The target was a cadherin-like domain-containing protein from Flavobacteriaceae.

Target sequence: MTVTPVTDDLEDLDENLTTSEDVTLTGDLFDNLTDADSSSHTLTGATVDANGDGTATVLPLGVATALTDAAGNPIGDITVNADGSFEFDPAPNYNGPVPTVGYDIVDNNDPTDVDSSMLDITVTPVTDDLEDFR

Starting nanobody, numbered sequentially along the chain: QVQLQESGGGVVGPGGSLRLACAFSGRKIRSYQIAWFRQTPGEERDFVAAIDWLLGYTSYGDFVEGRFTITRDNAKNTVNLQMNFLKPEDTADYYCAANRPLEPLDAMAYWGQGTQVTVSS

Co-folded model of the target and the binder:
Amino acid sequence: MTVTPVTDDLEDLDENLTTSEDVTLTGDLFDNLTDADSSSHTLTGATVDANGDGTATVLPLGVATALTDAAGNPIGDITVNADGSFEFDPAPNYNGPVPTVGYDIVDNNDPTDVDSSMLDITVTPVTDDLEDFR
Amino acid sequence: QVQLQESGGGVVGPGGSLRLACAFSGRKIRSYQIAWFRQTPGEERDFVAAIDWLLGYTSYGDFVEGRFTITRDNAKNTVNLQMNFLKPEDTADYYCAANRPLEPLDAMAYWGQGTQVTVSS
Repeated sequence: MTVTPVTDDLEDLDENLTTSEDVTLTGDLFDNLTDADSSSHTLTGATVDANGDGTATVLPLGVATALTDAAGNPIGDITVNADGSFEFDPAPNYNGPVPTVGYDIVDNNDPTDVDSSMLDITVTPVTDDLEDFR
Repeated sequence: QVQLQESGGGVVGPGGSLRLACAFSGRKIRSYQIAWFRQTPGEERDFVAAIDWLLGYTSYGDFVEGRFTITRDNAKNTVNLQMNFLKPEDTADYYCAANRPLEPLDAMAYWGQGTQVTVSS
């Protein structure tokens, strides 16, 4: 079942990314920004349900944070930085969804104007064709 | 400018149901959590329920005991409170309010005018 979002000004900021099992994902959350009046941004906050309990808590910026499901099984480690860069290291042999990270960005020319967006990551299984991957 | 407007209050018998709505006017609803509170005359305001708009996580006051459900409607920019199995002690003015996610629930930045719910036998 797919819920199609209604288009709004922030759809270009949402990140829907895929990585393979055991492959570190890196990226830049500012790549899809639309802001006609600014070239400079800061990521000021992030949240995630780090333990699968249905409650989001603060994701400390610049700190690798372990994510687990509700049963305590490891999903991976996520780091999100104030400069918009991020890294996700899947747990060994994990595949499936990663808890959604919500994050806030400000235009450094107008720090009171906060934009909020999502980072969704999915980890896909490694196929047999990749078993001798170097 | 953020503005909140409640609707859906009314009179219902015990065991009945009501659905309240909170219309959000303003930009960047995705940057807010939206909550319901209630207040009876002469008493302090009680937290009822909250939802983080962006991520959809919810929380409830202890007295709710599974009887109320908070949801969001992205198409209408509204937050709804479905209230089931209503009791006379649920009689109150119900207010919606907003602040940023993870800010304390006792520090709401914006408030609606309220809608009255009366549960009478």

Every structure and binding outcome described here was computed, not measured.

## Variant 1: position 55

The model predicted that phenylalanine in place of the binder's Leu55 weakened the interface. This CDR2 leucine had rested against target Thr100, Gly102 and Met118. The variant had no reliable pose, so a poor fit of the rigid ring could only be inferred. The starting sequence remained the working design.

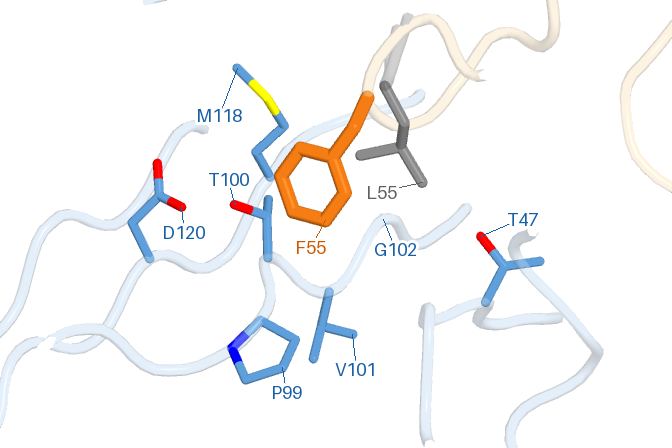
Phenylalanine (orange) in place of Leu55 (gray), laid onto the earlier pose near target Thr100, Gly102 and Met118 (blue). In every panel, a dashed line is a polar contact in that particular model; the text counts only contacts that most of the models share.

## Variant 2: position 102

Phenylalanine in place of the binder's Leu102, in CDR3, impaired predicted binding. Leucine had touched target Thr47, Thr57 and Val58. The variant could not be placed with confidence, leaving the cause uncertain, and leucine stayed.

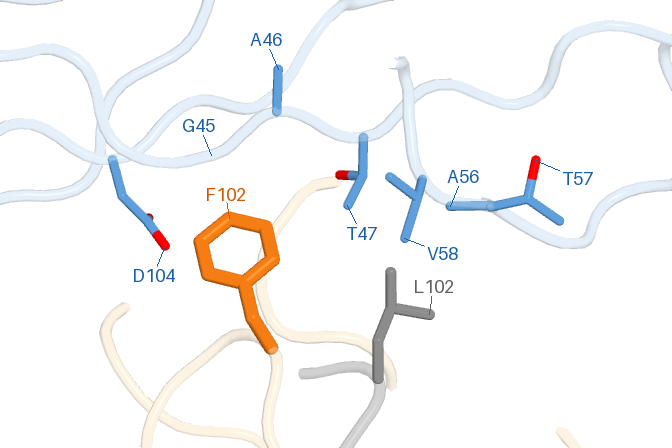
Phenylalanine in place of Leu102, laid onto the earlier pose near target Thr47, Thr57 and Val58.

## Variant 3: position 57

With arginine in place of Tyr57, modelled binding was poorer. The CDR2 tyrosine had lain against target loop residues Asp49, Gly54 and Ala56. Although arginine can pair with aspartate, no dependable pose emerged. A flat ring may have suited this loop better, and tyrosine was kept.

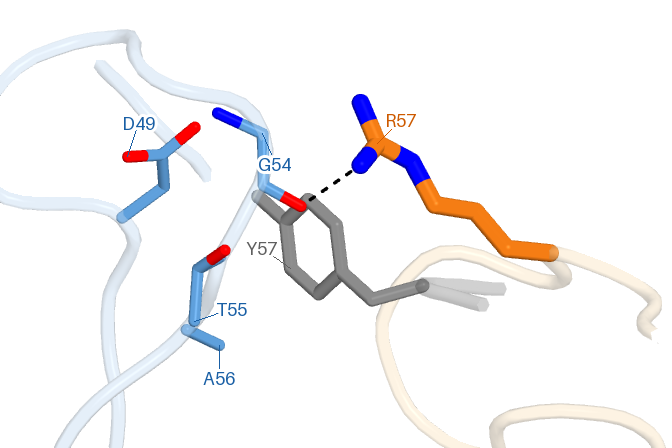
Arginine in place of Tyr57, with target Asp49, Gly54, Thr55 and Ala56.

## Variant 4: position 55

The variant with asparagine in place of Leu55 was a worse predicted binder than the working design, and its pose was uncertain. Asparagine is close to leucine in size but polar, suggesting that the patch around target Met118 favored a nonpolar partner. Leucine stayed.

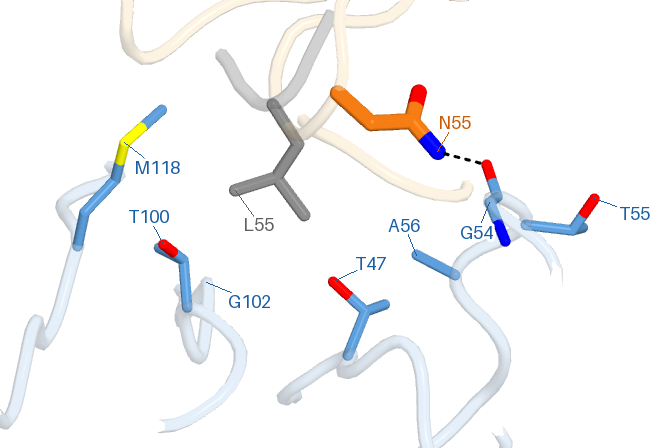
Asparagine in place of Leu55, with target Thr100, Gly102 and Met118.

## Variant 5: position 100

According to the model, methionine in place of Arg100 weakened the interface. This CDR3 arginine had leaned on target Val114. Methionine offered a similar flexible chain but gave no trustworthy pose, so the charged tip may also have mattered. Arginine was retained.

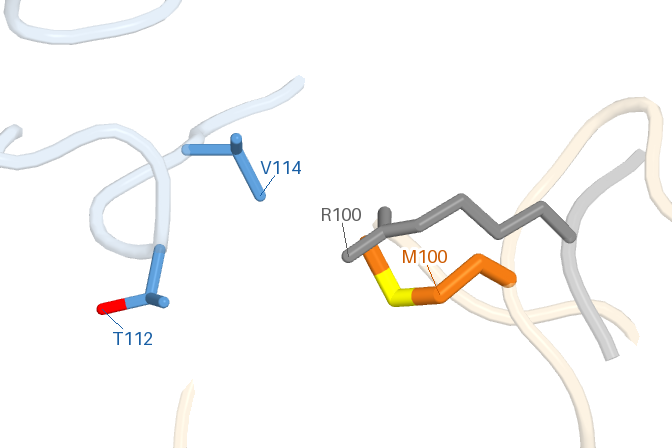
Methionine in place of Arg100, with target Thr112 and Val114.

## Variant 6: position 31

Computed binding declined with threonine in place of Ser31. The CDR1 serine had hydrogen-bonded to target Ser116. Threonine kept the hydroxyl, but its extra methyl group may have crowded the site; without a reliable pose, this remained conjecture. Serine stayed.

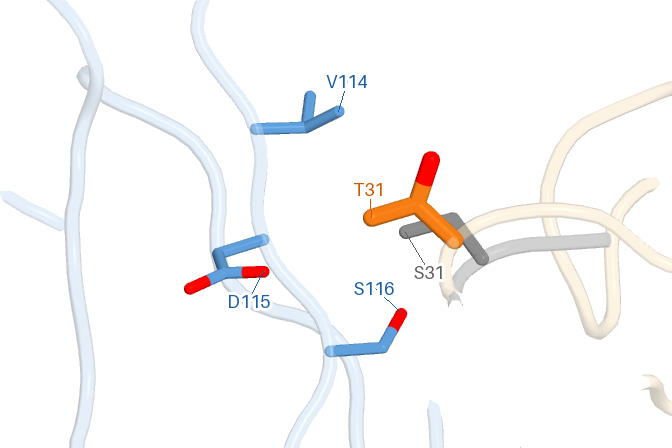
Threonine in place of Ser31, with target Val114, Asp115 and Ser116.

## Variant 7: position 101

With arginine in place of Pro101, predicted binding was greatly improved. The CDR3 proline had made no lasting contact. Arginine lay against target Asp104, formed a salt bridge with it, and hydrogen-bonded to target Thr47 and the backbone of target Gly102. Its long chain and positive, hydrogen-donating tip apparently suited these polar strands.

Elsewhere, the binder's Lys28 gained a hydrogen bond to the backbone of target Leu10, and its Leu54 reached target Gly102. This variant became the working design.

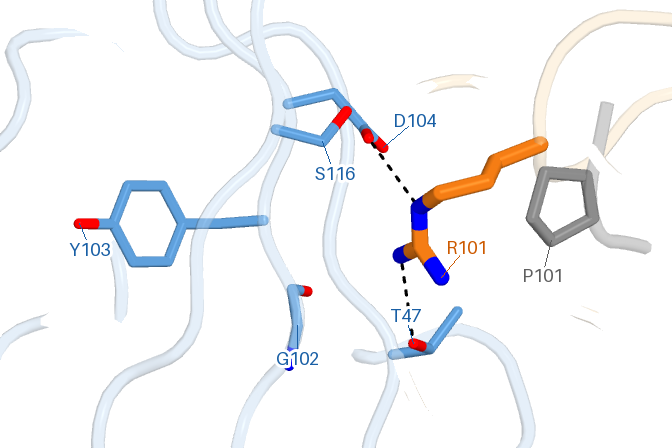
Arginine in place of Pro101, with target Thr47, Gly102 and Asp104.

## Variant 8: position 28

The variant with arginine in place of Lys28 was predicted to bind about as well as the working design. The CDR1 lysine had touched target Asp115 and hydrogen-bonded to the Leu10 backbone. Arginine lost that bond but touched both residues and formed salt bridges with target Asp113 and Asp115.

The binder's Arg27 also paired with Asp113, and its Ser31 bonded to the backbone of target Val114. These additions brought no clear gain, suggesting that either positive side chain served. Lysine was kept.

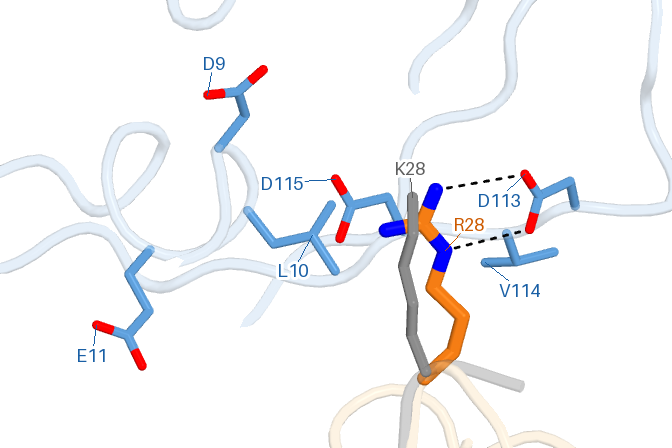
Arginine in place of Lys28, with target Leu10, Asp113 and Asp115.

## Variant 9: position 101

The model indicated that leucine in place of Arg101 greatly weakened the interface. Leucine could supply neither the salt bridge to target Asp104 nor the hydrogen bonds, and it found no stable contact. The binder's Leu54 also lost touch with target Gly102, and its Tyr57 with target Thr55. Arginine stayed.

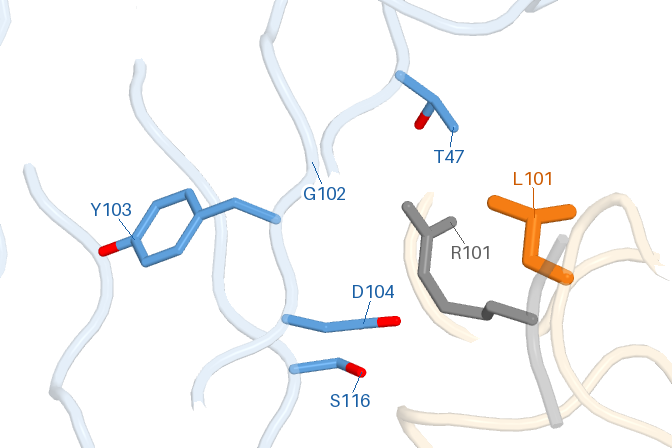
Leucine in place of Arg101, with target Thr47, Gly102 and Asp104.

## Variant 10: position 101

Glycine in place of Arg101 impaired computed binding and was discarded. Lacking a side chain, it kept none of arginine's contacts with target Thr47, Gly102 or Asp104. Freeing the backbone of proline's constraint therefore seemed insufficient to explain arginine's advantage.

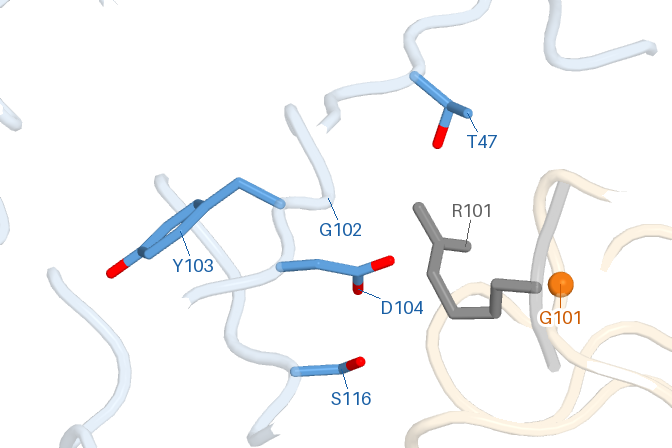
Glycine in place of Arg101, with target Thr47, Gly102 and Asp104.

## Variant 11: position 30

With serine in place of Arg30, modelled binding was weaker. The CDR1 arginine had formed a salt bridge with target Asp14 and a hydrogen bond to the backbone of target Ser116. The new serine only grazed Ser116, presumably lacking the reach and charge to link both sites. Arginine was retained.

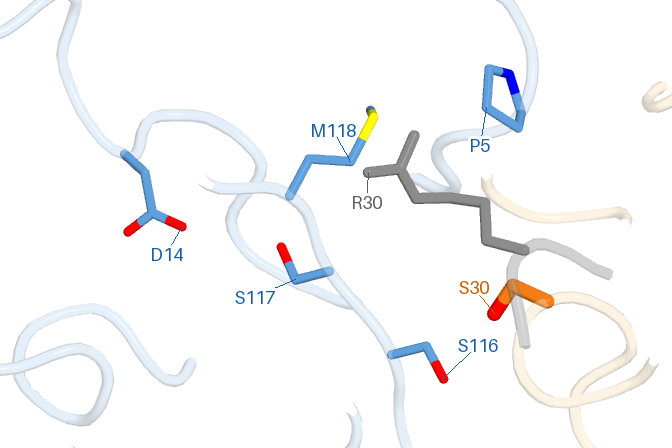
Serine in place of Arg30, with target Asp14 and Ser116.

## Variant 12: position 55

The variant with aspartate in place of Leu55 was a poorer predicted binder than the working design and was set aside. Aspartate gained a hydrogen bond to target Thr47 but gave up the packing against target Thr100, Gly102 and Met118. The binder's Arg30 also lost its bond to the target's Ser116 backbone, and its Arg101 no longer packed against target Asp104. Together with phenylalanine and asparagine, this suggested a preference for a medium-sized aliphatic side chain.

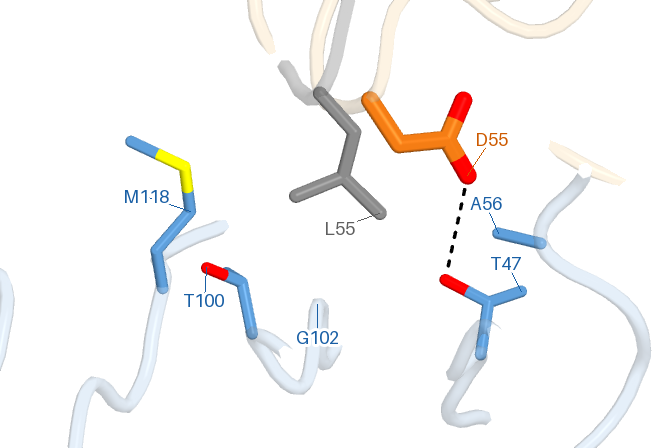
Aspartate in place of Leu55, with target Thr47, Thr100, Gly102 and Met118.

## Variant 13: position 54

In the model, serine in place of Leu54 severely weakened the interface. This CDR2 leucine had covered target strand residues Gly102, Ser116, Ser117 and Met118. No credible pose was found, but a small polar side chain probably could not fill that space. Leucine stayed.

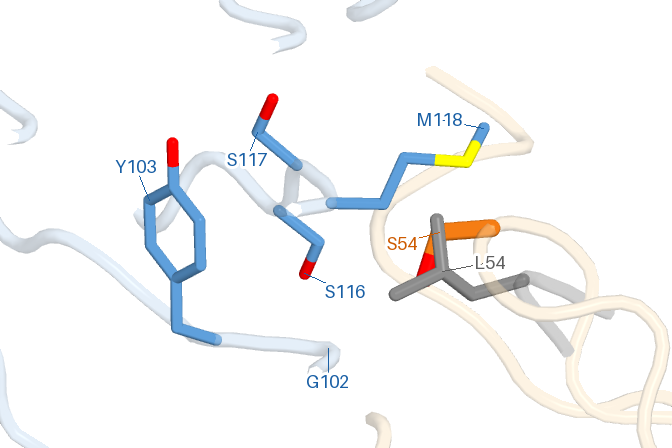
Serine in place of Leu54, with target Gly102, Ser116, Ser117 and Met118.

## Variant 14: position 101

Predicted binding fell sharply with serine in place of Arg101, so arginine was kept. Serine made no persistent contact, its hydroxyl apparently too close to the backbone to reach target Thr47 or Asp104. The contacts did not explain why it fared worse than glycine.

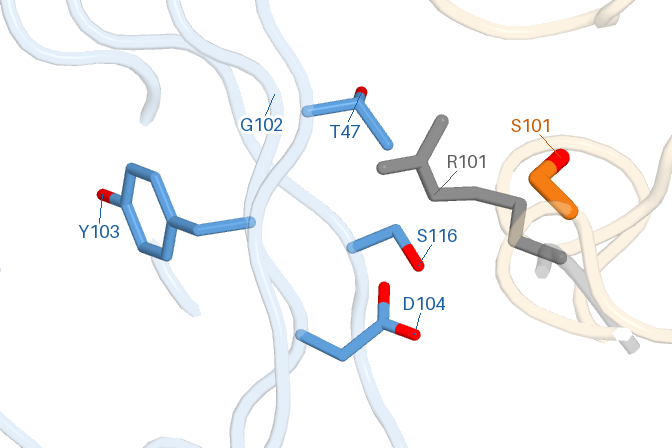
Serine in place of Arg101, with target Thr47, Gly102 and Asp104.

## Variant 15: position 101

With asparagine in place of Arg101, computed binding was impaired. The neutral amide merely brushed target Asp104 and Ser116, replacing neither the salt bridge nor the hydrogen bonds. Polarity without length and positive charge appeared insufficient, and arginine again stayed.

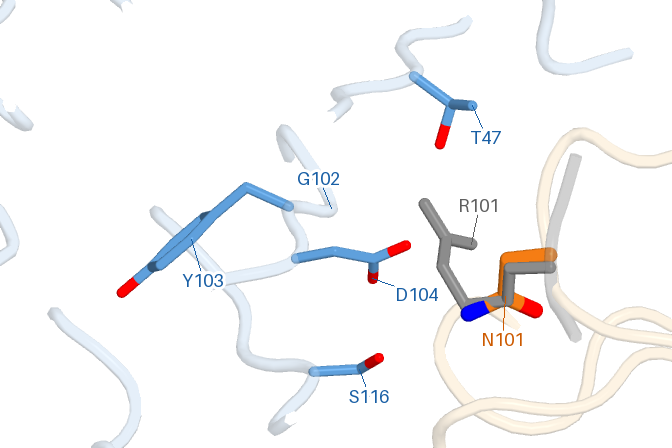
Asparagine in place of Arg101, with target Thr47, Asp104 and Ser116.

## Variant 16: position 102

The variant with arginine in place of Leu102 was a better predicted binder than the working design and was carried forward. By this stage, leucine lay against target Gly45 and Thr47. Arginine preserved that packing and added a hydrogen bond to target Thr44 and a salt bridge to target Asp104. Unlike phenylalanine, tried on the starting sequence, it could apparently both lie along the strand and reach polar partners.

The binder's Arg101 gained packing against target Gly102, while its Lys28 lost the bond to the target's Leu10 backbone.

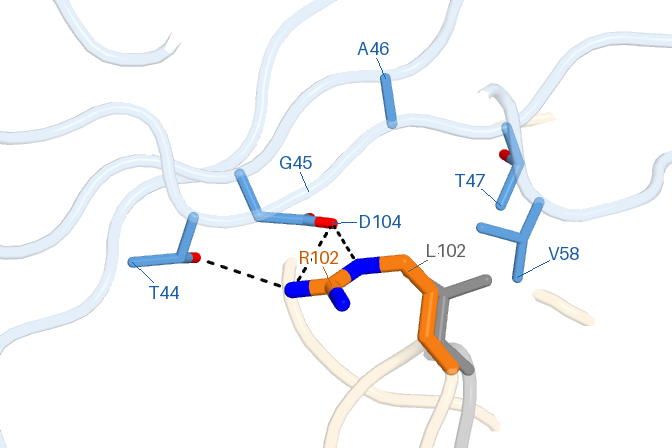
Arginine in place of Leu102, with target Thr44, Gly45, Thr47 and Asp104.

## What the predictions favored

The best design carried arginine in place of both Pro101 and Leu102. It had a confidently modelled interface and was predicted to bind far better than the starting nanobody.

Final sequence: QVQLQESGGGVVGPGGSLRLACAFSGRKIRSYQIAWFRQTPGEERDFVAAIDWLLGYTSYGDFVEGRFTITRDNAKNTVNLQMNFLKPEDTADYYCAANRRREPLDAMAYWGQGTQVTVSS

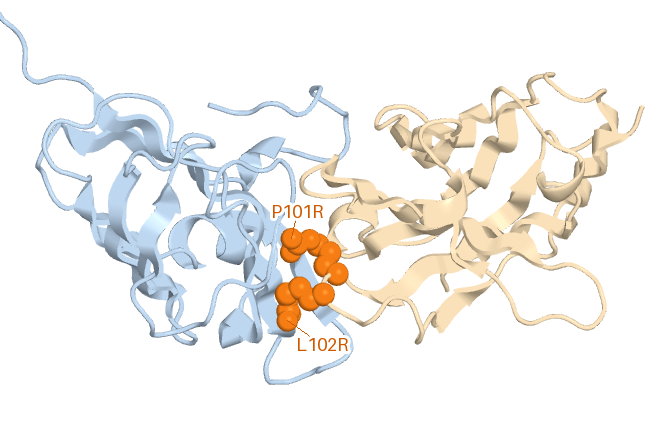
The final complex, with the target pale blue, the binder pale orange and the substituted side chains as orange spheres.

The predictions favored long, positive side chains facing the target's aspartates. In CDR3, Arg101 gave the largest gain and Arg102 added to it, both pairing with target Asp104, while Arg100 lay against target Val114 and bonded to the Thr112 backbone. In CDR1, they favored arginine at position 30 for target Asp14, and either lysine or arginine at 28 for target Asp113 and Asp115.

CDR2 called for close packing instead, with leucines at 54 and 55 over target Gly102 and Met118, and tyrosine at 57 against the Asp49 loop. The substitutions to avoid, by these predictions, were uncharged residues at 30, 100 or 101, polar ones at 54 or 55, phenylalanine at 55 or 102, threonine at 31 and arginine at 57.